Interviewer: The target is a bacterial response regulatory domain-containing protein, with the sequence MSDNLQVLLLDDEPIVGRRLKPALAKIGCEVEVFEDPEAALARMAQKEFDVVVTDIRMDQIDGMQVLEFVRDRWPRSKVIMITGYAMMSLAREAMEKGAFDFIAKPFKPDDLRRVIAKAAKALGSSLDFEAVEMEKANG

The starting nanobody, numbered sequentially along its chain, is QVQLVESGGALVQPGGSLRLSCAASGFTLTGALVRWYRQAPGKEREWVAGMIFRTGSSSYEDSVKGRFTISRDDARNTVYLQMNSLKPEDTAVYYCNVLLDEFYWGQGTQVTVSS

Folding the sequences together gives this model.
Amino acid sequence: MSDNLQVLLLDDEPIVGRRLKPALAKIGCEVEVFEDPEAALARMAQKEFDVVVTDIRMDQIDGMQVLEFVRDRWPRSKVIMITGYAMMSLAREAMEKGAFDFIAKPFKPDDLRRVIAKAAKALGSSLDFEAVEMEKANG
Amino acid sequence: QVQLVESGGALVQPGGSLRLSCAASGFTLTGALVRWYRQAPGKEREWVAGMIFRTGSSSYEDSVKGRFTISRDDARNTVYLQMNSLKPEDTAVYYCNVLLDEFYWGQGTQVTVSS
Repeated sequence: MSDNLQVLLLDDEPIVGRRLKPALAKIGCEVEVFEDPEAALARMAQKEFDVVVTDIRMDQIDGMQVLEFVRDRWPRSKVIMITGYAMMSLAREAMEKGAFDFIAKPFKPDDLRRVIAKAAKALGSSLDFEAVEMEKANG
Repeated sequence: QVQLVESGGALVQPGGSLRLSCAASGFTLTGALVRWYRQAPGKEREWVAGMIFRTGSSSYEDSVKGRFTISRDDARNTVYLQMNSLKPEDTAVYYCNVLLDEFYWGQGTQVTVSS
């Protein structure tokens, strides 16, 4: 069986998960999508994910809280933050709290795949980084 | 087996202070995400504050920043919410919430801020 990168994607907009899940599957990610931060937290309490992608600002819960929970519970997990504006103070805070990286909205699926490929490399994963980089160079 | 018991809710005047407690039994809070929620009559339950029990790192909903402080006592396996400069809009049932292997909820404690 192939060793798929386990990815949790948390964004309260349904279209984001529907668009991004198949895009990430192309590079060997097994993606679990959550729109509800509480459901995502419950899942992460029971399963270690290689990569966690979460919006930094969400209704009823702060994405920084998600970051801190994952960092405490699963130090190996790489957390990637999505921010709705180019807000350097929020990005800096997330990095200080141990985020692996951040991506500003709007972004293309390729932008997220690139950051996930960096996270996978840091984890020693065998994701198909060549396919991602060749696609960018030809594009 | 896991129980969370909140206490400390009371009737207070605007500008007053209260300290809520959430005592856990049946397990230790090490490794848990601990949170306070509140629910006003006719409204949805809303997050107020959260803390990583192991590190004490905490975060707050914007409307309570600077007025409320979440803290812990490892020895008593207890989480606190110190509420200062209370306002009528803080009136609610306050719930302790803990995520360890799953979510656990307390029964709530009533806070009423009224002149």

Designer: Every structure and binding outcome here is computed, and nothing is measured.

Interviewer: What does Arg54Pro + Ser57Asn do in the binder's CDR2?

Designer: It is predicted to bind much more weakly than the starting design, which stays the reference. There, Arg54 forms a salt bridge with target Asp72, and Ser57 hydrogen-bonds to target Glu68. Proline removes the charge and constrains the backbone, but the variant has no reliable pose to show which replacement matters.

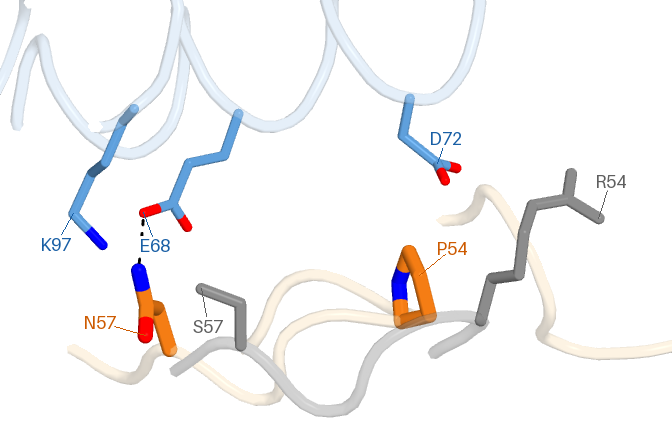
Arg54Pro + Ser57Asn near target Glu68, Asp72 and Lys97, with old side chains gray, new ones orange and target residues blue. The close-ups each come from a single predicted structure, whose polar contacts are dashed; the text counts only contacts that most of the models share.

Interviewer: And Arg35Ser + Ser57His?

Designer: The pair is predicted to be very harmful, and its placement is uncertain. Arg35, in CDR1, makes a salt bridge with target Glu38 that a short, neutral serine cannot reproduce. Histidine may also disturb the bond from position 57 to Glu68.

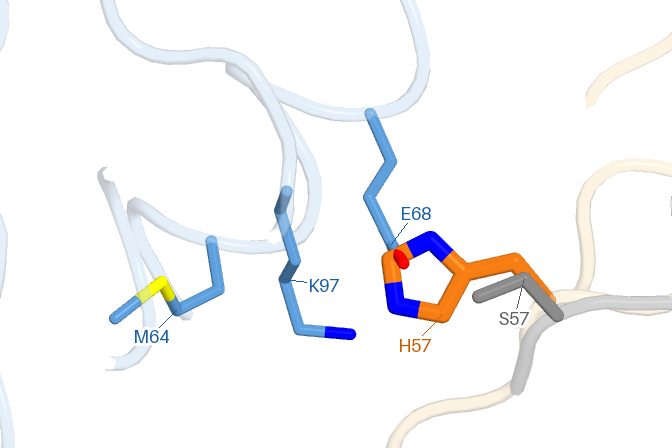
Ser57His laid onto the reference pose, near target Met64, Glu68 and Lys97.

Interviewer: How does Gly50Pro + Thr55Ser fare in CDR2?

Designer: It is expected to bind far more weakly. Gly50 only grazes target Gln65, as Thr55 does target Asp72, so these contacts explain little, and no trustworthy pose emerges. Proline might distort the backbone where glycine sat.

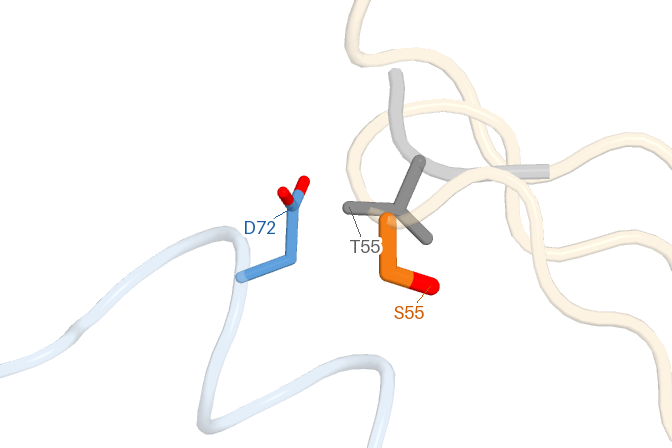
Thr55Ser laid onto the reference pose, beside target Asp72.

Interviewer: What about Ser57Met + Leu100Arg?

Designer: Weaker binding is predicted. Met57 rests against target Glu68 without serine's hydrogen bond. In CDR3, Leu100 has a backbone hydrogen bond to target Arg73, whereas Arg100 only brushes that residue and Ala45. Bringing two positive charges together may add to the cost.

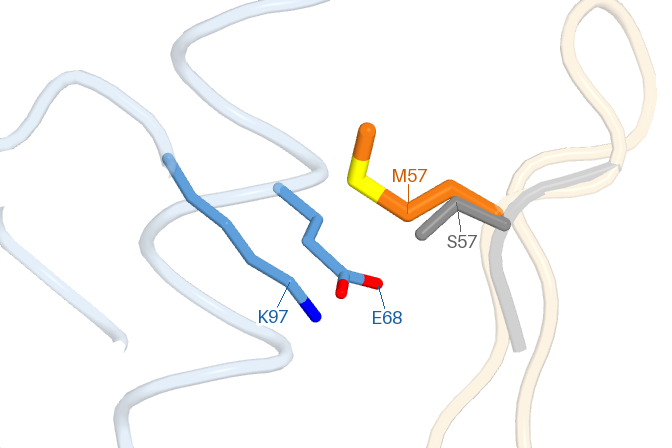
Ser57Met near target Glu68 and Lys97.

Interviewer: Suppose the replacements are Arg35His + Leu99Glu.

Designer: They are predicted to be severely harmful, leaving no dependable pose. Leu99, in CDR3, lies against target Leu41, Ala45 and Phe69, a nonpolar patch where a charge is probably unwelcome. Histidine, shorter than arginine and mostly neutral, is also a doubtful partner for target Glu38.

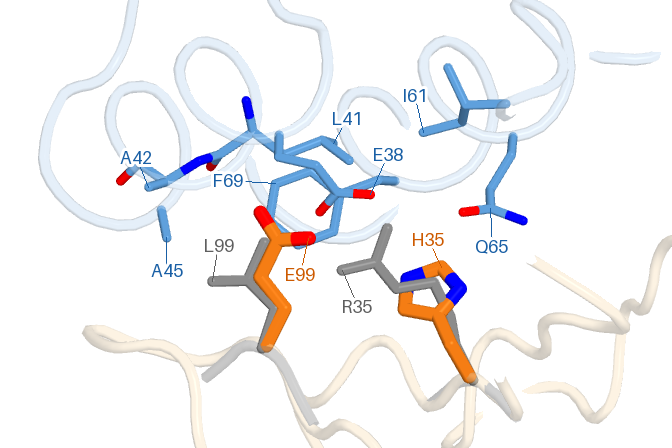
Arg35His + Leu99Glu laid onto the reference pose, near target Glu38, Leu41, Ala45 and Phe69.

Interviewer: What happens with Asp101Trp + Phe103Trp in CDR3?

Designer: This variant is predicted to bind more tightly and becomes the reference. Position 101 keeps its backbone hydrogen bond to target Gln46. Phe103 touched target Glu38 and Ala42, while Trp103 lies against Glu38 and Leu41 and hydrogen-bonds to the Glu38 backbone. Tryptophan's ring NH offers a donor that phenylalanine lacks, a plausible benefit, though the two replacements share the credit.

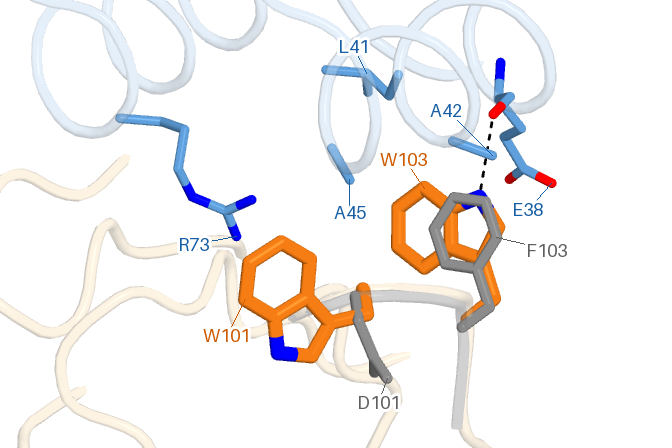
Asp101Trp + Phe103Trp near target Glu38, Leu41, Ala42, Ala45 and Arg73.

Interviewer: On that background, what does Ser57Tyr + Leu99Tyr give?

Designer: Predicted binding is far weaker, and the pose is unresolved. Tyrosine may be too bulky both for serine's place beside target Glu68 and for leucine's against target Leu41, Ala45 and Phe69.

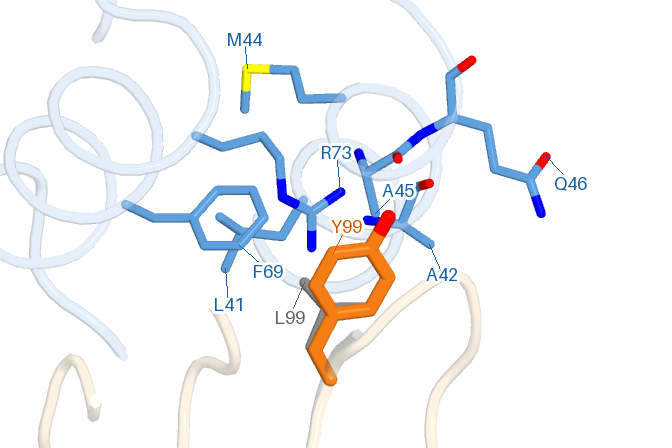
Leu99Tyr laid onto the reference pose, near target Leu41, Ala45, Phe69 and Arg73.

Interviewer: How about Gly31Leu + Leu100Phe?

Designer: That combination is predicted to be strongly harmful. In the reference, both Gly31 in CDR1 and Leu100 hydrogen-bond to target Arg73 through their backbones. Leu31 instead leans on Arg73, and Phe100 makes only glancing contact with it and Ala45. Nonpolar contact seems a poor exchange for those bonds.

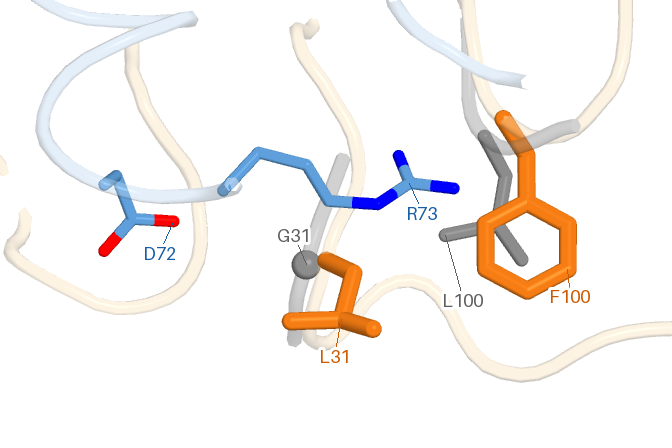
Gly31Leu + Leu100Phe near target Asp72 and Arg73.

Interviewer: And Leu33Gln + Ser57Asn?

Designer: It is modelled as binding much more weakly, with no clear placement. Leu33, in CDR1, sits against target Phe69, whose ring probably suits leucine better than a polar amide. Asn57 could also be responsible, by altering the bond to target Glu68.

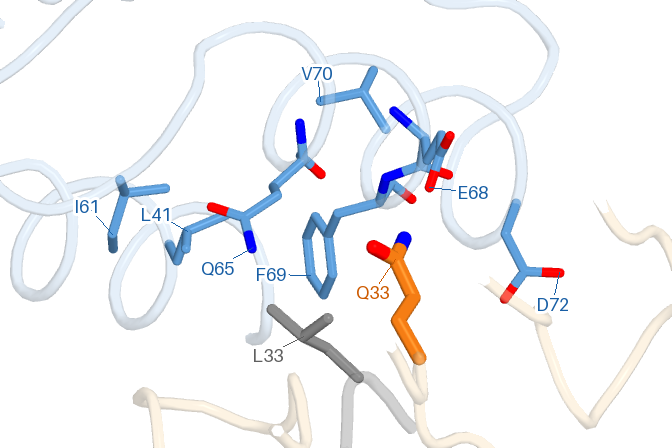
Leu33Gln near target Leu41, Ile61, Gln65 and Phe69.

Interviewer: What comes of Ile52His + Trp103Phe?

Designer: A large loss of binding is predicted, and the pose is unreliable. Restoring Phe103 removes the ring donor for the backbone of target Glu38. Yet the starting design manages with phenylalanine, which casts suspicion on the more polar His52, in CDR2, where isoleucine contacts target Glu68, Phe69 and Asp72.

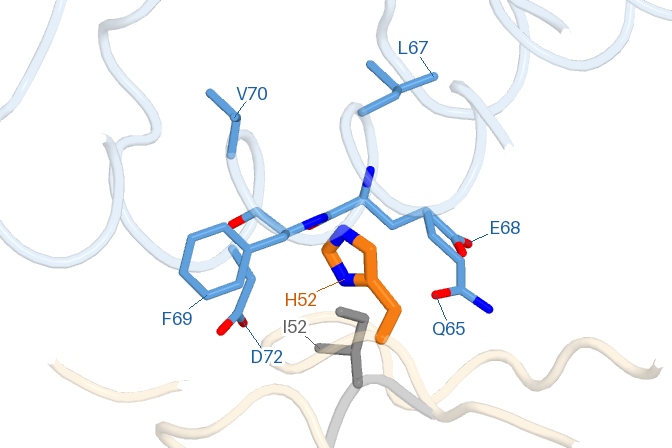
Ile52His laid onto the reference pose, near target Glu68, Phe69 and Asp72.

Interviewer: What is the result of Ile52Phe + Leu100Glu?

Designer: Tighter binding is predicted, so this becomes the reference, with both tryptophans retained. Phe52 covers the same target residues as isoleucine, Glu68, Phe69 and Asp72, with a broader nonpolar face. Glu100 keeps the backbone bond to target Arg73 and adds a salt bridge to it. Elsewhere, binder Leu33 gains contact with Leu41, Arg35 settles against Glu38, and framework Tyr37 hydrogen-bonds to Gln60, while Gly31 loses its bond to Arg73. The charge pairing is an attractive explanation, but Phe52 may contribute too.

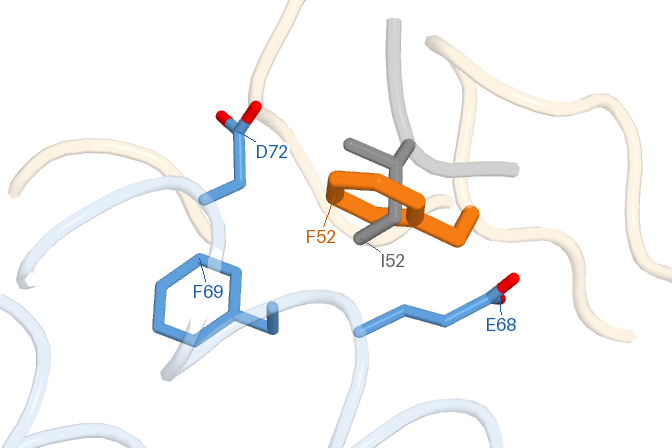
Ile52Phe near target Glu68, Phe69 and Asp72.

Interviewer: Where does Leu33Phe + Met51Ser lead?

Designer: To much weaker predicted binding. Phe33 still meets target Leu41 and Gln65 but trades Phe69 for Ile61. In CDR2, Met51 skims Gln65, and Ser51 has no lasting target contact. Binder Leu99 picks up Ala42, but hydrogen bonds disappear from Tyr37 to Glu38, from framework Trp47 to the Gln60 backbone, and from the Gly50 backbone to Gln65. This suggests a wider shift, which either replacement could cause.

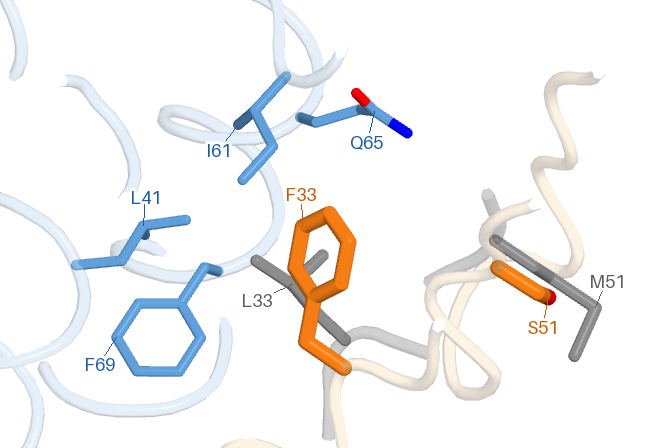
Leu33Phe + Met51Ser near target Leu41, Ile61, Gln65 and Phe69.

Interviewer: How does Arg35Lys + Glu100Gln compare?

Designer: It is predicted to be harmful. Lys35 keeps the salt bridge to target Glu38 but lacks arginine's additional packing. Gln100 keeps the backbone bond to target Arg73, while the salt bridge becomes an ordinary hydrogen bond. Binder Trp101 also stops resting against Gln46. Both arginine's shape and glutamate's charge may matter.

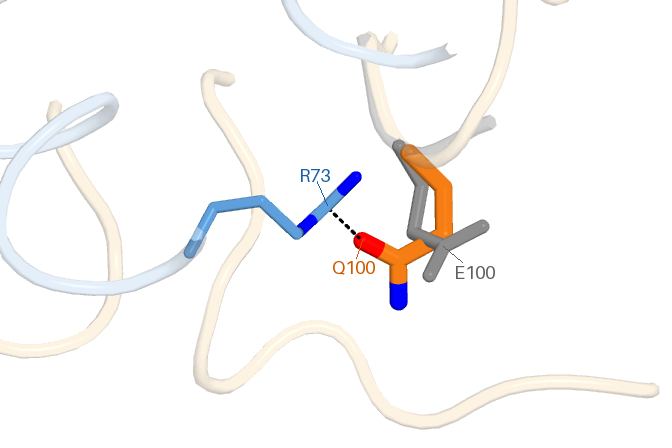
Glu100Gln beside target Arg73.

Interviewer: What about Gly50Leu + Met51Ser?

Designer: This one is expected to bind far more weakly. Leu50 presses against target Gln65 in place of glycine's backbone hydrogen bond, and Ser51 again makes no stable contact. Binder Leu33 loses its hold on Leu41, Gln65 and Phe69. The added side chain may push the surfaces apart, or losing methionine may unsettle the binder.

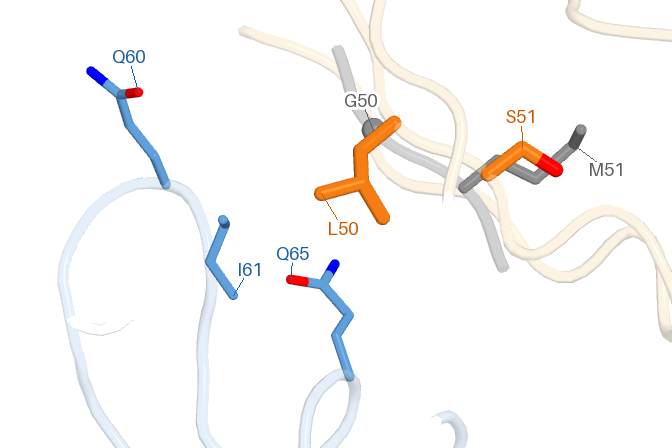
Gly50Leu + Met51Ser near target Gln60, Ile61 and Gln65.

Interviewer: And Gly50Lys + Glu100Asp?

Designer: It is predicted to be very harmful, with no credible pose. Lysine adds bulk and charge where the glycine backbone bonds to target Gln65. Aspartate keeps the negative charge but may be too short to pair well with target Arg73. Their effects cannot be separated.

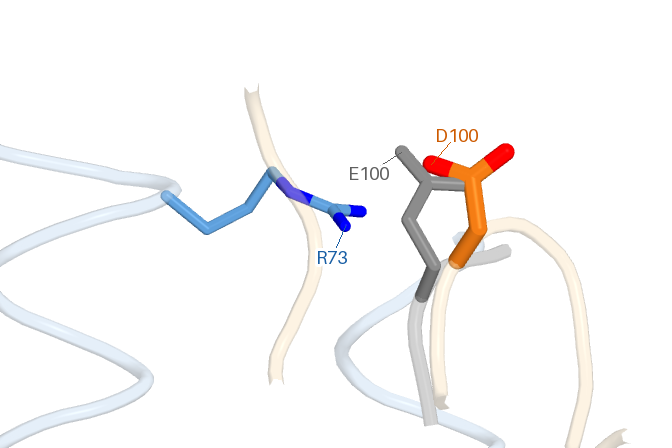
Glu100Asp beside target Arg73.

Interviewer: Which design comes out best overall?

Designer: The one carrying Ile52Phe + Leu100Glu + Asp101Trp + Phe103Trp, which has a confidently modelled interface and is predicted to bind more tightly than the start. Its sequence is QVQLVESGGALVQPGGSLRLSCAASGFTLTGALVRWYRQAPGKEREWVAGMFFRTGSSSYEDSVKGRFTISRDDARNTVYLQMNSLKPEDTAVYYCNVLEWEWYWGQGTQVTVSS

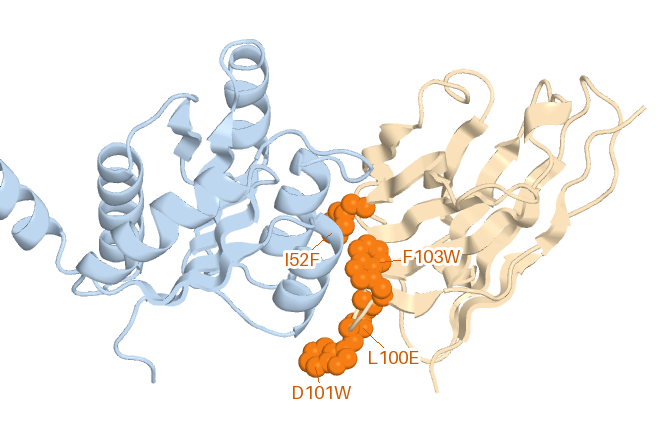
The whole final complex, with the target pale blue, the binder pale orange and side chains that differ from the start as orange spheres.

Interviewer: What does this target want from a binder?

Designer: The predictions favor nonpolar contact with a largely helical surface, supported by matched charges. Binder Leu33 and Leu99 cover target Leu41 and Phe69, and Phe52 meets Phe69 as well. Arg35 pairs with target Glu38, Arg54 with Asp72, and Glu100 with Arg73. Trp101 lies against target Gln46, and Trp103 against Glu38 and Leu41. Small residues suit CDR2, where Gly50 and Ser57 hydrogen-bond to target Gln65, and Thr55 and Ser57 to Glu68. Framework Tyr37 and Trp47 add bonds to target Gln60.

The predictions argue against enlarging positions 50 or 57, shrinking Met51, putting polar or aromatic residues at 33 or 99, and giving up the long charged side chains at 35, 54 and 100. Because every variant changes two positions, each single preference remains an inference.